# Changes to a nanobody against a Desmospora SpoOB-type protein

The target is the sensor kinase SpoOB-type protein from Desmospora.

Target sequence: MGKWLYALPIAGWLVVMAVQPWGRNAGLIMALIGWLLLIWCWHRYHVIGQAEKEKQIDRFLRLWSNQRHDWLNHIQVISAYASLEQTEKITAHLQILTSELATEREGAVVKDPSLALFLSTLRMEWIEWKTEVTVSSEVATLGGPAARLVENTLRHMMDWITALAPADGEPGELWIQLEQEGNKGILIRLEGEPETWPTLTESDWSRLRNTITLKKAQLQPQAHGVTVYLPLR

Starting nanobody, numbered sequentially along its chain: EVQLVESGGGLVQTGGSLRLSCTASGSLSIFRYMGWYRQVPGTQYELVAGISGDGVTDYEDSVKGRFTISRDNAKNTLYLQMNSLKPEDTGMYYCAGRIPFEAGRSWGQGTQVTVSS

Modelled complex:
């Protein structure tokens, strides 16, 4: 709608040129005016185009508000380390940021489409957690039934821990590692912060065990985490 | 926001049965994981039974075999069938559900269950 208002000066100029109310010298002046109008319309169109891009970027950032918060924090930390000339800490922080982006990229690089989509949207689906997913190269090449098993198991693990989390807490960090173990098993490691990891009872562990469909799966509880081993023979 | 309303609580004798209902003001299908929680005043909420979006159920050990969680999407209602009730089952029971992509759980107001000796 606003774009059409910027065409009005050009439309008016075209009408004037069609009537031709002037002599030869005045035609040169009108040509200059036409050039100035084109420059002005190009400038206004460019400004509106940038405003629309900014609106779309802002809408996207609001839809991804929790991840936007993480990205802004990363930028601020890098800026602080740069002003303190601490190159080693900048490098370490960039490795963390690269790991977060690689998790999204490894979700896209993962060969199985369903698993790739699941990992790409996992952070948004359980927004209560600031999740970080690390996927080994062996797991990234999983296909078909194995990929489905990993996806379903991790989904049940996420639902389980989220149902047990405190109702009123700030989001905690949650580290998820998908690794090859031994000779054709997959390890799914879930690790949280001491402050946000819930206090778990034996009944809570039995509940997780009963939701995992692979009966050969092995659970290894940890103080603030759990490892599930899936034999994939 | 979608509201959850519990009903079906009351006073029952040991060994009796109750069926709790949790009705959603909108479509129940927006909740992926739903559960029943109970609380004795002064204690934390305890997850008694849960049901995932794919229908997998889970139960606390003390109620396993006595309680059954189910959902009826046509009626937008989550159920908890409680059999062989014990005095230890007394408490305020809450229905809660989690909507994907939204933080936190939607909670009902609760319904009291009292089991007399």
């Amino acid at each position: 709608m606003g774009k059409w208002l910027y065409a009005l000066p050009i439309a008016g100029w075209l009408v004037v040129m069609a009537v031709q109310p002037w002599g030869r010298n005045a035609g040169l002046i009108m040509a200059l005016i036409g050039w100035l109008l084109l420059i002005w319309c190009w400038h206004r169109y460019h400004v509106i185009g940038q405003a629309e891009k900014e609106k779309q970027i802002d809408r996207f950032l609001r839809l991804w508000s929790n991840q936007r918060h993480d990205w802004l924090n990363h930028i601020q930390v890098i800026s602080a380390y740069a002003s303190l000339e601490q190159t080693e800490k900048i490098t370490a922080h960039l490795q963390i940021l690269t790991s977060e982006l690689a998790t999204e990229r490894e979700g896209a690089v993962v060969k199985d489409p369903s698993l790739a989509l699941f990992l790409s949207t996992l952070r948004m689906e359980w927004i209560e957690w600031k999740t970080e997913v690390t996927v080994s190269s062996e797991v990234a090449t999983l296909g078909g039934p194995a990929a489905r098993l990993v996806e379903n198991t991790l989904r049940h693990m996420m639902d389980w821990i989220t149902a047990l989390a405190p109702a009123d807490g700030e989001p905690g960090e949650l580290w998820i590692q998908l690794e090859q173990e031994g000779n054709k098993g997959i390890l799914i490691r879930l690790e949280g912060e001491p402050e946000t990891w819930p206090t778990l009872t034996e009944s809570d562990w039995s509940r997780l065990r009963n939701t995992i469909t692979l009966k050969k799966a092995q659970l290894q509880p940890q103080a603030h985490g759990v490892t599930v081993y899936l034999p994939l023979r | 926001e979608v509201q959850l309303v519990e009903s079906g609580g009351g006073l029952v004798q040991t060994g009796g049965s109750l069926r709790l209902s949790c009705t959603a003001s909108g479509s129940l299908s927006i909740f992926r994981y739903m559960g029943w929680y109970r609380q004795v005043p002064g204690t934390q909420y305890e997850l008694v039974a849960g049901i995932s979006g794919d229908g997998v159920t889970d139960y606390e050990d003390s109620v396993k075999g006595r309680f059954t969680i189910s959902r009826d999407n046509a009626k937008n209602t989550l159920y908890l069938q409680m059999n062989s009730l014990k005095p230890e089952d007394t408490g305020m029971y809450y229905c809660a559900g989690r909507i994907p992509f939204e933080a936190g759980r939607s909670w009902g107001q609760g319904t009291q269950v009292t089991v007399s000796s």

All structures and outcomes here are computed predictions of the interface, not laboratory measurements.

Step 1. The binder changes are Gly53 to Ser in CDR2 and Arg98 to His in CDR3. Gly53 has no steady contact, while Arg98 meets the target's Glu125 backbone, Trp126 and Thr162 and forms a salt bridge with Glu128. The pair is predicted to improve binding and is kept in the parent sequence, the best design so far. His98 hydrogen bonds to target Glu128, and Ser53 finds no steady partner. Binder Arg32 moves its salt bridge from target Glu125 to Glu128 and away from the like-charged Arg155, which may explain the gain, though neither change is isolated.

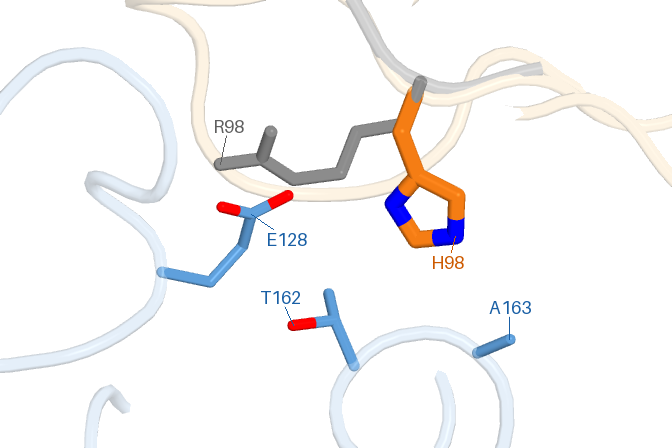
Arg98 to His near target Glu128, Thr162 and Ala163, with the old binder laid onto the new pose (old side chain gray, new orange, target residues blue). Only one of the repeated predictions is pictured each time, with dashes for its possible hydrogen bonds; the discussion ignores those that don't recur across predictions.

Step 2. In the binder's CDR1, Ile30 to Thr alters a residue with no consistent target contact. The predicted effect is strongly negative, and the parent sequence stands. The variant cannot be placed reliably on the target. Contacts do not explain this; Ile30 may help shape its own loop.

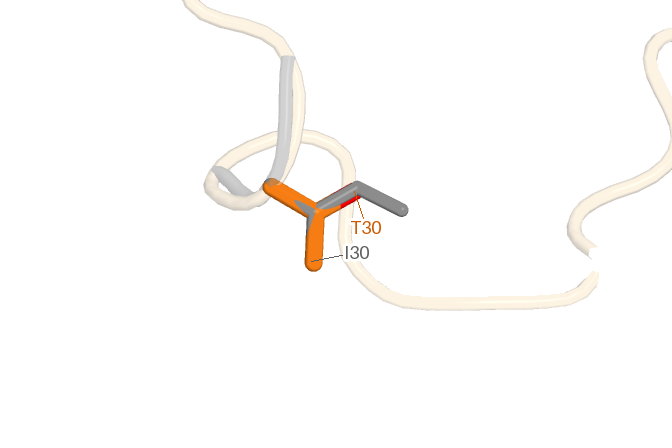
Ile30 to Thr, laid onto the parent's pose, with no target residue near enough to draw.

Step 3. Tyr33 to Ser and Asp54 to Ser shorten two binder side chains. Tyr33 rests against target Asp159 and Ala163, and Asp54 hydrogen bonds to target His156. The variant comes out far behind in the prediction and is dropped. No dependable binding arrangement emerges. Serine may be too short for either role, but the two effects cannot be separated.

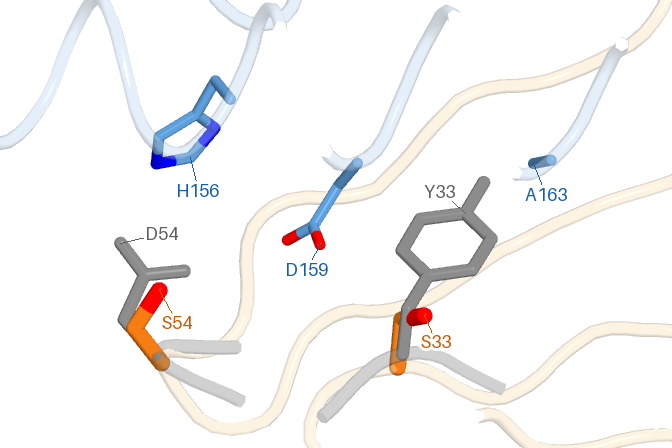
Tyr33 to Ser and Asp54 to Ser on the parent's pose, with target His156, Asp159 and Ala163.

Step 4. The binder's CDR3 receives His98 to Asn and Pro100 to Tyr. His98 contacts target Glu128 and Thr162, and Pro100 lies against target Glu125. The pair is expected to enhance affinity greatly and joins the parent sequence. Asn98 keeps the hydrogen bond to Glu128, Tyr100 only grazes target Glu125 and Arg155, and binder Arg105 gains a hydrogen bond to the target's Thr162 backbone. These modest differences hardly explain so large a gain, but together the changes may let the loop settle better.

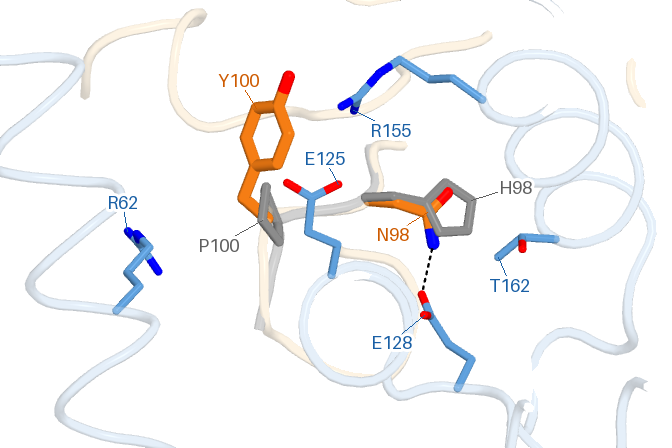
His98 to Asn and Pro100 to Tyr near target Glu125, Glu128, Arg155 and Thr162, with the old binder on the new pose.

Step 5. The binder takes Tyr33 to Phe and Asp58 to Ser. Tyr33 contacts target Asp159 and Ala163, and Asp58 forms a salt bridge with target Arg207. The combination is predicted to impair binding severely and is not kept. Its position on the target is uncertain. Losing the tyrosine hydroxyl, the negative charge facing Arg207, or both could be responsible.

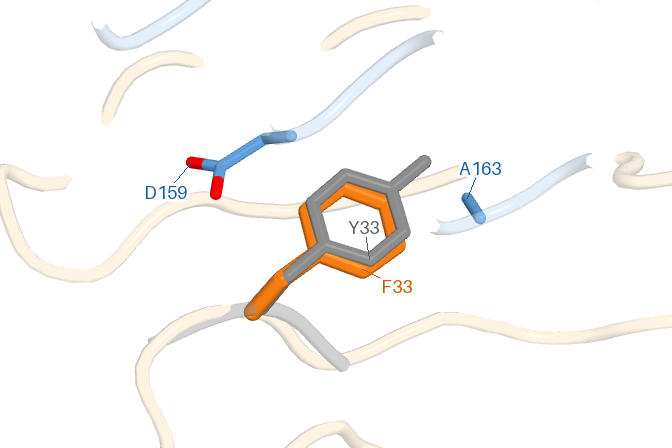
Tyr33 to Phe, with target Asp159 and Ala163.

Step 6. Asp54 to Lys and Asp58 to Glu alter the binder's partners for target His156 and Arg207, respectively. This is expected to hurt considerably, so both aspartates stay. No trustworthy complex results. Lysine reverses a charge and glutamate extends one farther from the backbone, and either could upset a short-range polar contact.

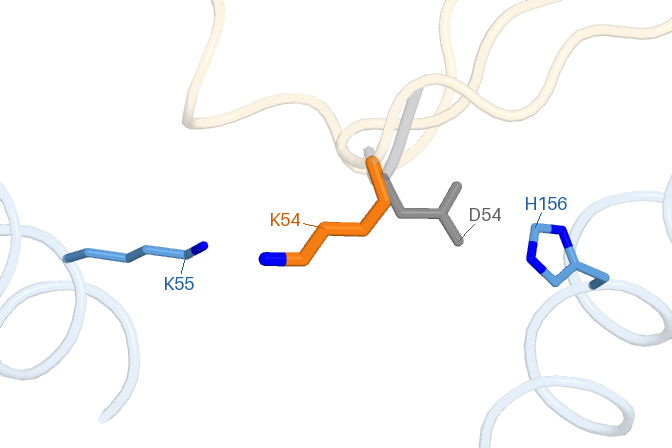
Asp54 to Lys on the parent's pose, with target Lys55 and His156.

Step 7. Phe101 to Asn replaces a binder ring that sits against target Leu63, Met124 and Glu125. The change is expected to reduce affinity and is set aside. Asn101 contacts target Asn66 instead. A small polar amide probably cannot cover the hydrophobic leucine and methionine as the ring does.

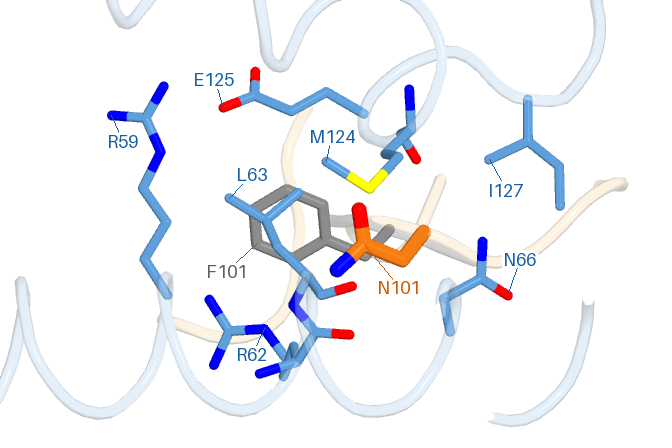
Phe101 to Asn, with target residues including Leu63, Asn66, Met124 and Glu125.

Step 8. The binder changes are Arg32 to Met and Arg105 to Ile. Arg32 forms salt bridges with target Glu128 and Asp159, while Arg105 hydrogen bonds to the target backbone at Thr162, Ala163 and Ala165. The predicted effect is large and negative, and neither change is retained. The variant has no reliable placement. Both new side chains are nonpolar and cannot supply these interactions, so either loss may contribute.

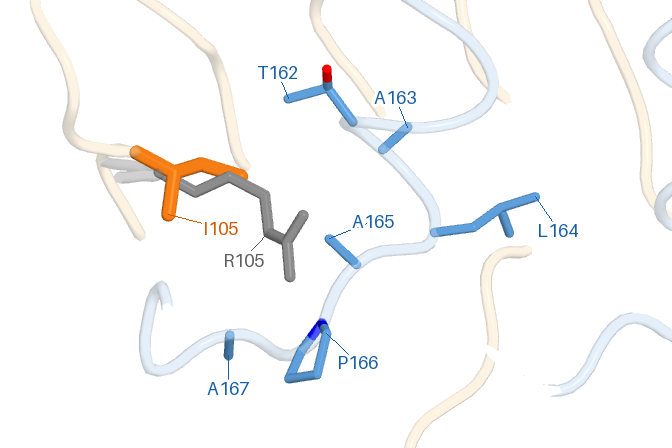
Arg105 to Ile on the parent's pose, with target Thr162 through Ala167.

Step 9. Ser52 to His enlarges a binder CDR2 residue that only brushes target His156 and Asp159. The variant comes out ahead in the prediction and becomes the parent sequence. His52 presses against both residues and hydrogen bonds to Asp159. The imidazole ring likely spans a gap that serine leaves open, while remaining polar enough for this surface.

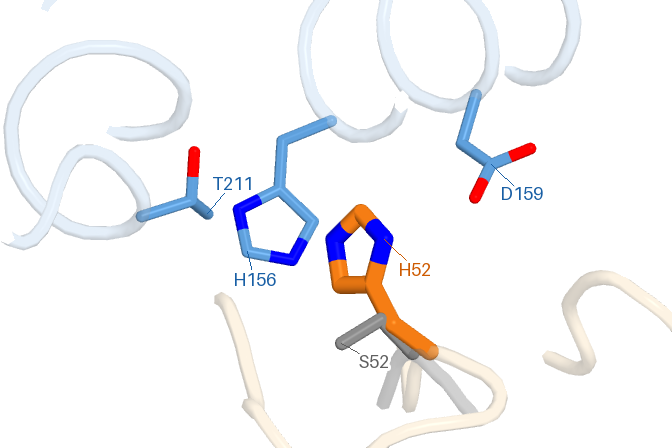
Ser52 to His, with target His156, Asp159 and Thr211.

Step 10. Arg32 to Met now appears alone. Besides its salt bridges to target Glu128 and Asp159, this binder arginine leans on Trp126 and hydrogen bonds to the Glu125 backbone. The change is expected to reduce affinity sharply and is discarded. The complex is again poorly defined, even with binder Arg105 intact. Methionine has length but no charge, which suggests that this acidic patch needs a positive, hydrogen-bonding partner.

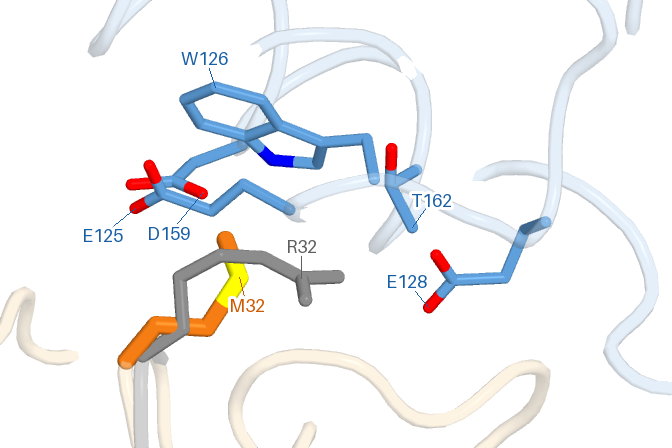
Arg32 to Met on the parent's pose, with target Glu125, Trp126, Glu128 and Asp159.

Step 11. Asp54 to Val accompanies Gly104 to Phe in the binder. Asp54 hydrogen bonds to target His156, and Gly104 lightly touches target Glu128 and Ala167. The pair falls far behind in the prediction, leaving the parent sequence unchanged. No clear binding mode appears. Valine's side chain cannot make the hydrogen bond, and phenylalanine may crowd CDR3; either could account for the result.

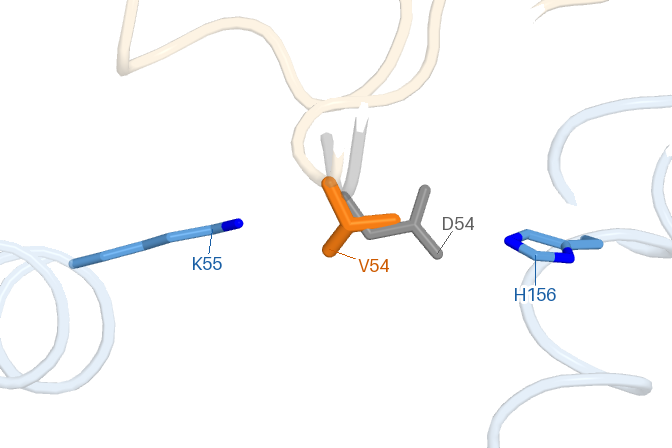
Asp54 to Val on the parent's pose, with target Lys55 and His156.

Step 12. The binder receives Tyr33 to Leu and Ser53 to Thr. Tyr33 lies on target Asp159 and Ala163, and Ser53 by now just reaches target Lys55. The changes are predicted to impair binding greatly and are dropped. Leu33 scarcely reaches the tyrosine's partners, and Thr53 has no lasting contact. Binder Leu47 and Asp58 also lose their packing against target Leu164 and Arg207, respectively. The aromatic ring may help seat this face of the binder, although a cost from Thr53 cannot be excluded.

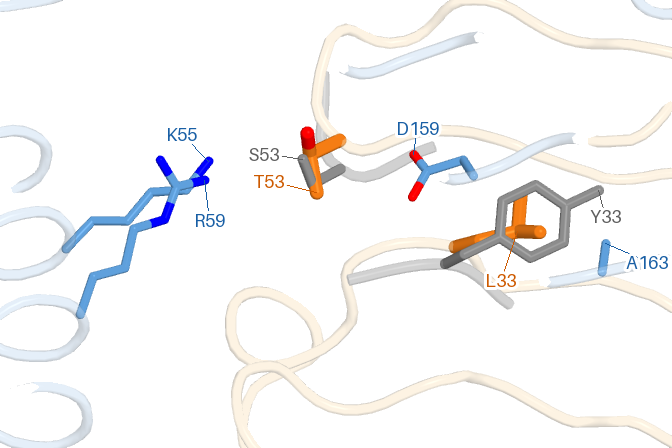
Tyr33 to Leu and Ser53 to Thr, with target Lys55, Arg59, Asp159 and Ala163.

Step 13. His52 to Arg and Phe101 to Trp enlarge two binder residues. His52 contacts target His156 and Asp159, while Phe101 contacts target Arg59, Arg62, Leu63, Asn66, Met124 and Glu125. The pair is expected to hurt substantially and is not carried forward. Arg52 forms a salt bridge with Asp159 but sits near the target's positive Arg155. Trp101 occupies a different target patch, at Val77, Ile78, Tyr81 and His93, and binder Asp54 loses its bond to His156. Charge repulsion, the displaced ring, or both may outweigh the new contacts.

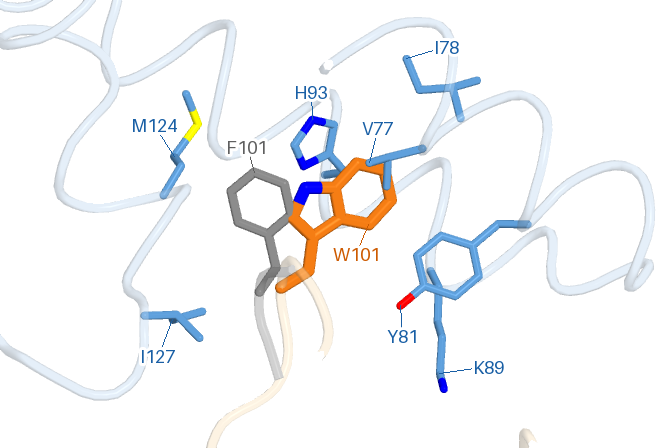
Phe101 to Trp near target Val77, Ile78, Tyr81 and His93, with the old binder on the new pose.

Step 14. The binder changes are Tyr59 to Arg and Arg105 to Lys. Tyr59 skims target Arg207, and Arg105 bonds to the target backbone at Thr162, Ala163 and Ala165. The predicted effect is negative, and the parent sequence stays. The backbone of Arg59 hydrogen bonds to target Asn210, but binder Asp58 loses its salt bridge to Arg207, and Lys105 bonds only to Ala163. Lysine probably cannot span the carbonyls at this helix end as arginine does, though the change at 59 may share the cost.

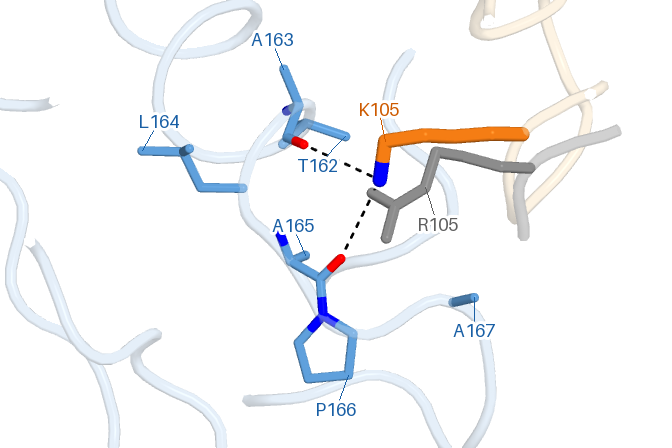
Arg105 to Lys, with target Thr162 through Ala167.

Step 15. Tyr100 to Trp exchanges a binder ring that now rests on target Glu125. Predicted binding is about the same, and the parent sequence keeps tyrosine. Trp100 lies against target Asn73 and Val77 instead, apparently trading one contact surface for another of similar value.

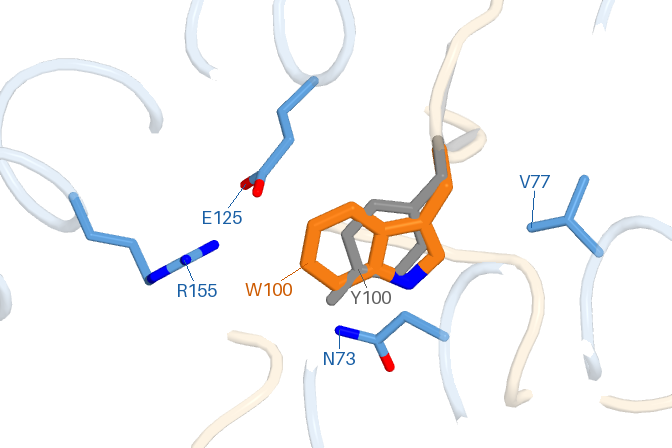
Tyr100 to Trp near target Asn73, Val77, Glu125 and Arg155, with the old binder on the new pose.

Step 16. Asp58 to Tyr replaces the binder's salt-bridge partner for target Arg207. The change is expected to reduce affinity greatly and is rejected. The variant finds no convincing position. Loss of the charge pair and added bulk are plausible causes. Serine and glutamate also fare poorly here, though only alongside other changes, so both charge and length may matter.

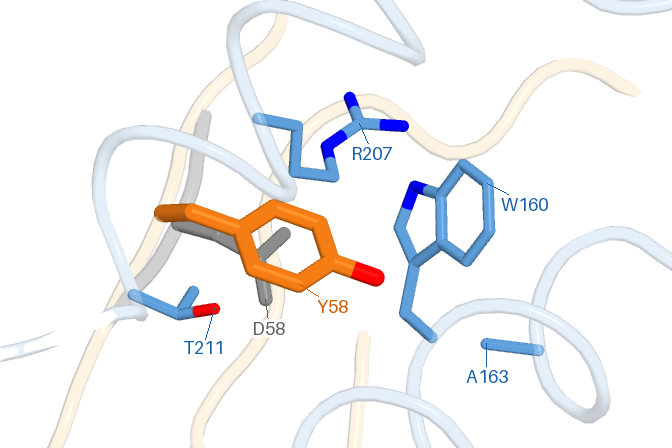
Asp58 to Tyr on the parent's pose, with target Trp160, Ala163, Arg207 and Thr211.

Step 17. Asp54 to Arg alters the binder residue that hydrogen bonds to target His156. The variant comes out far behind in the prediction and is not adopted. Its contacts cannot be assigned reliably. Consistent with the paired changes to serine, lysine and valine, this single change suggests that a short acidic side chain best suits the surroundings of His156.

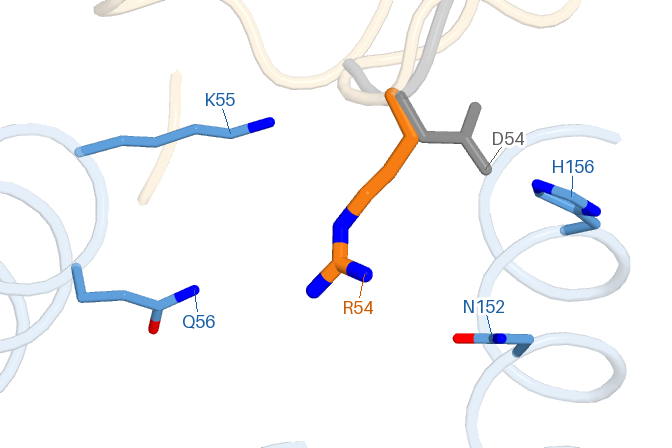
Asp54 to Arg on the parent's pose, with target Lys55, Gln56, Asn152 and His156.

The best design is the parent sequence from step 9, which differs from the start by Ser52 to His, Gly53 to Ser, Arg98 to Asn and Pro100 to Tyr. It is predicted to bind far better than the starting nanobody, and its interface is modelled with confidence.

Final sequence: EVQLVESGGGLVQTGGSLRLSCTASGSLSIFRYMGWYRQVPGTQYELVAGIHSDGVTDYEDSVKGRFTISRDNAKNTLYLQMNSLKPEDTGMYYCAGNIYFEAGRSWGQGTQVTVSS

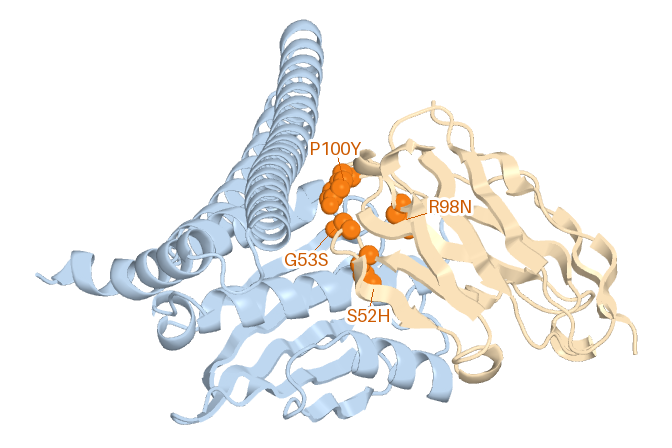
The final complex, with the target pale blue, the binder pale orange and the side chains that differ from the start as orange spheres.

The predictions favor a binder that matches the target's charged patches. Binder Arg32 serves the acidic Glu128 and Asp159 of the target, while short acidic side chains at binder positions 54 and 58 meet target His156 and Arg207. Single changes support all three. They also support histidine over serine at binder position 52, against target His156 and Asp159, and phenylalanine over asparagine at 101, against target Leu63 and Met124.

Paired changes give less direct support to binder Tyr33 over target Asp159 and Ala163, a small neutral hydrogen-bonding residue at 98 beside target Glu128, and binder Arg105 at the target backbone from Thr162 to Ala165. Binder position 100 accepts tyrosine or tryptophan, and Ser53 has no demonstrated benefit of its own. The predictions argue against removing or reversing the charges at binder positions 32, 54 and 58 and, more tentatively, against a smaller side chain at 33, a positive one at 52 or a larger ring at 101. They also favor keeping binder Ile30, even though it makes no steady contact with the target.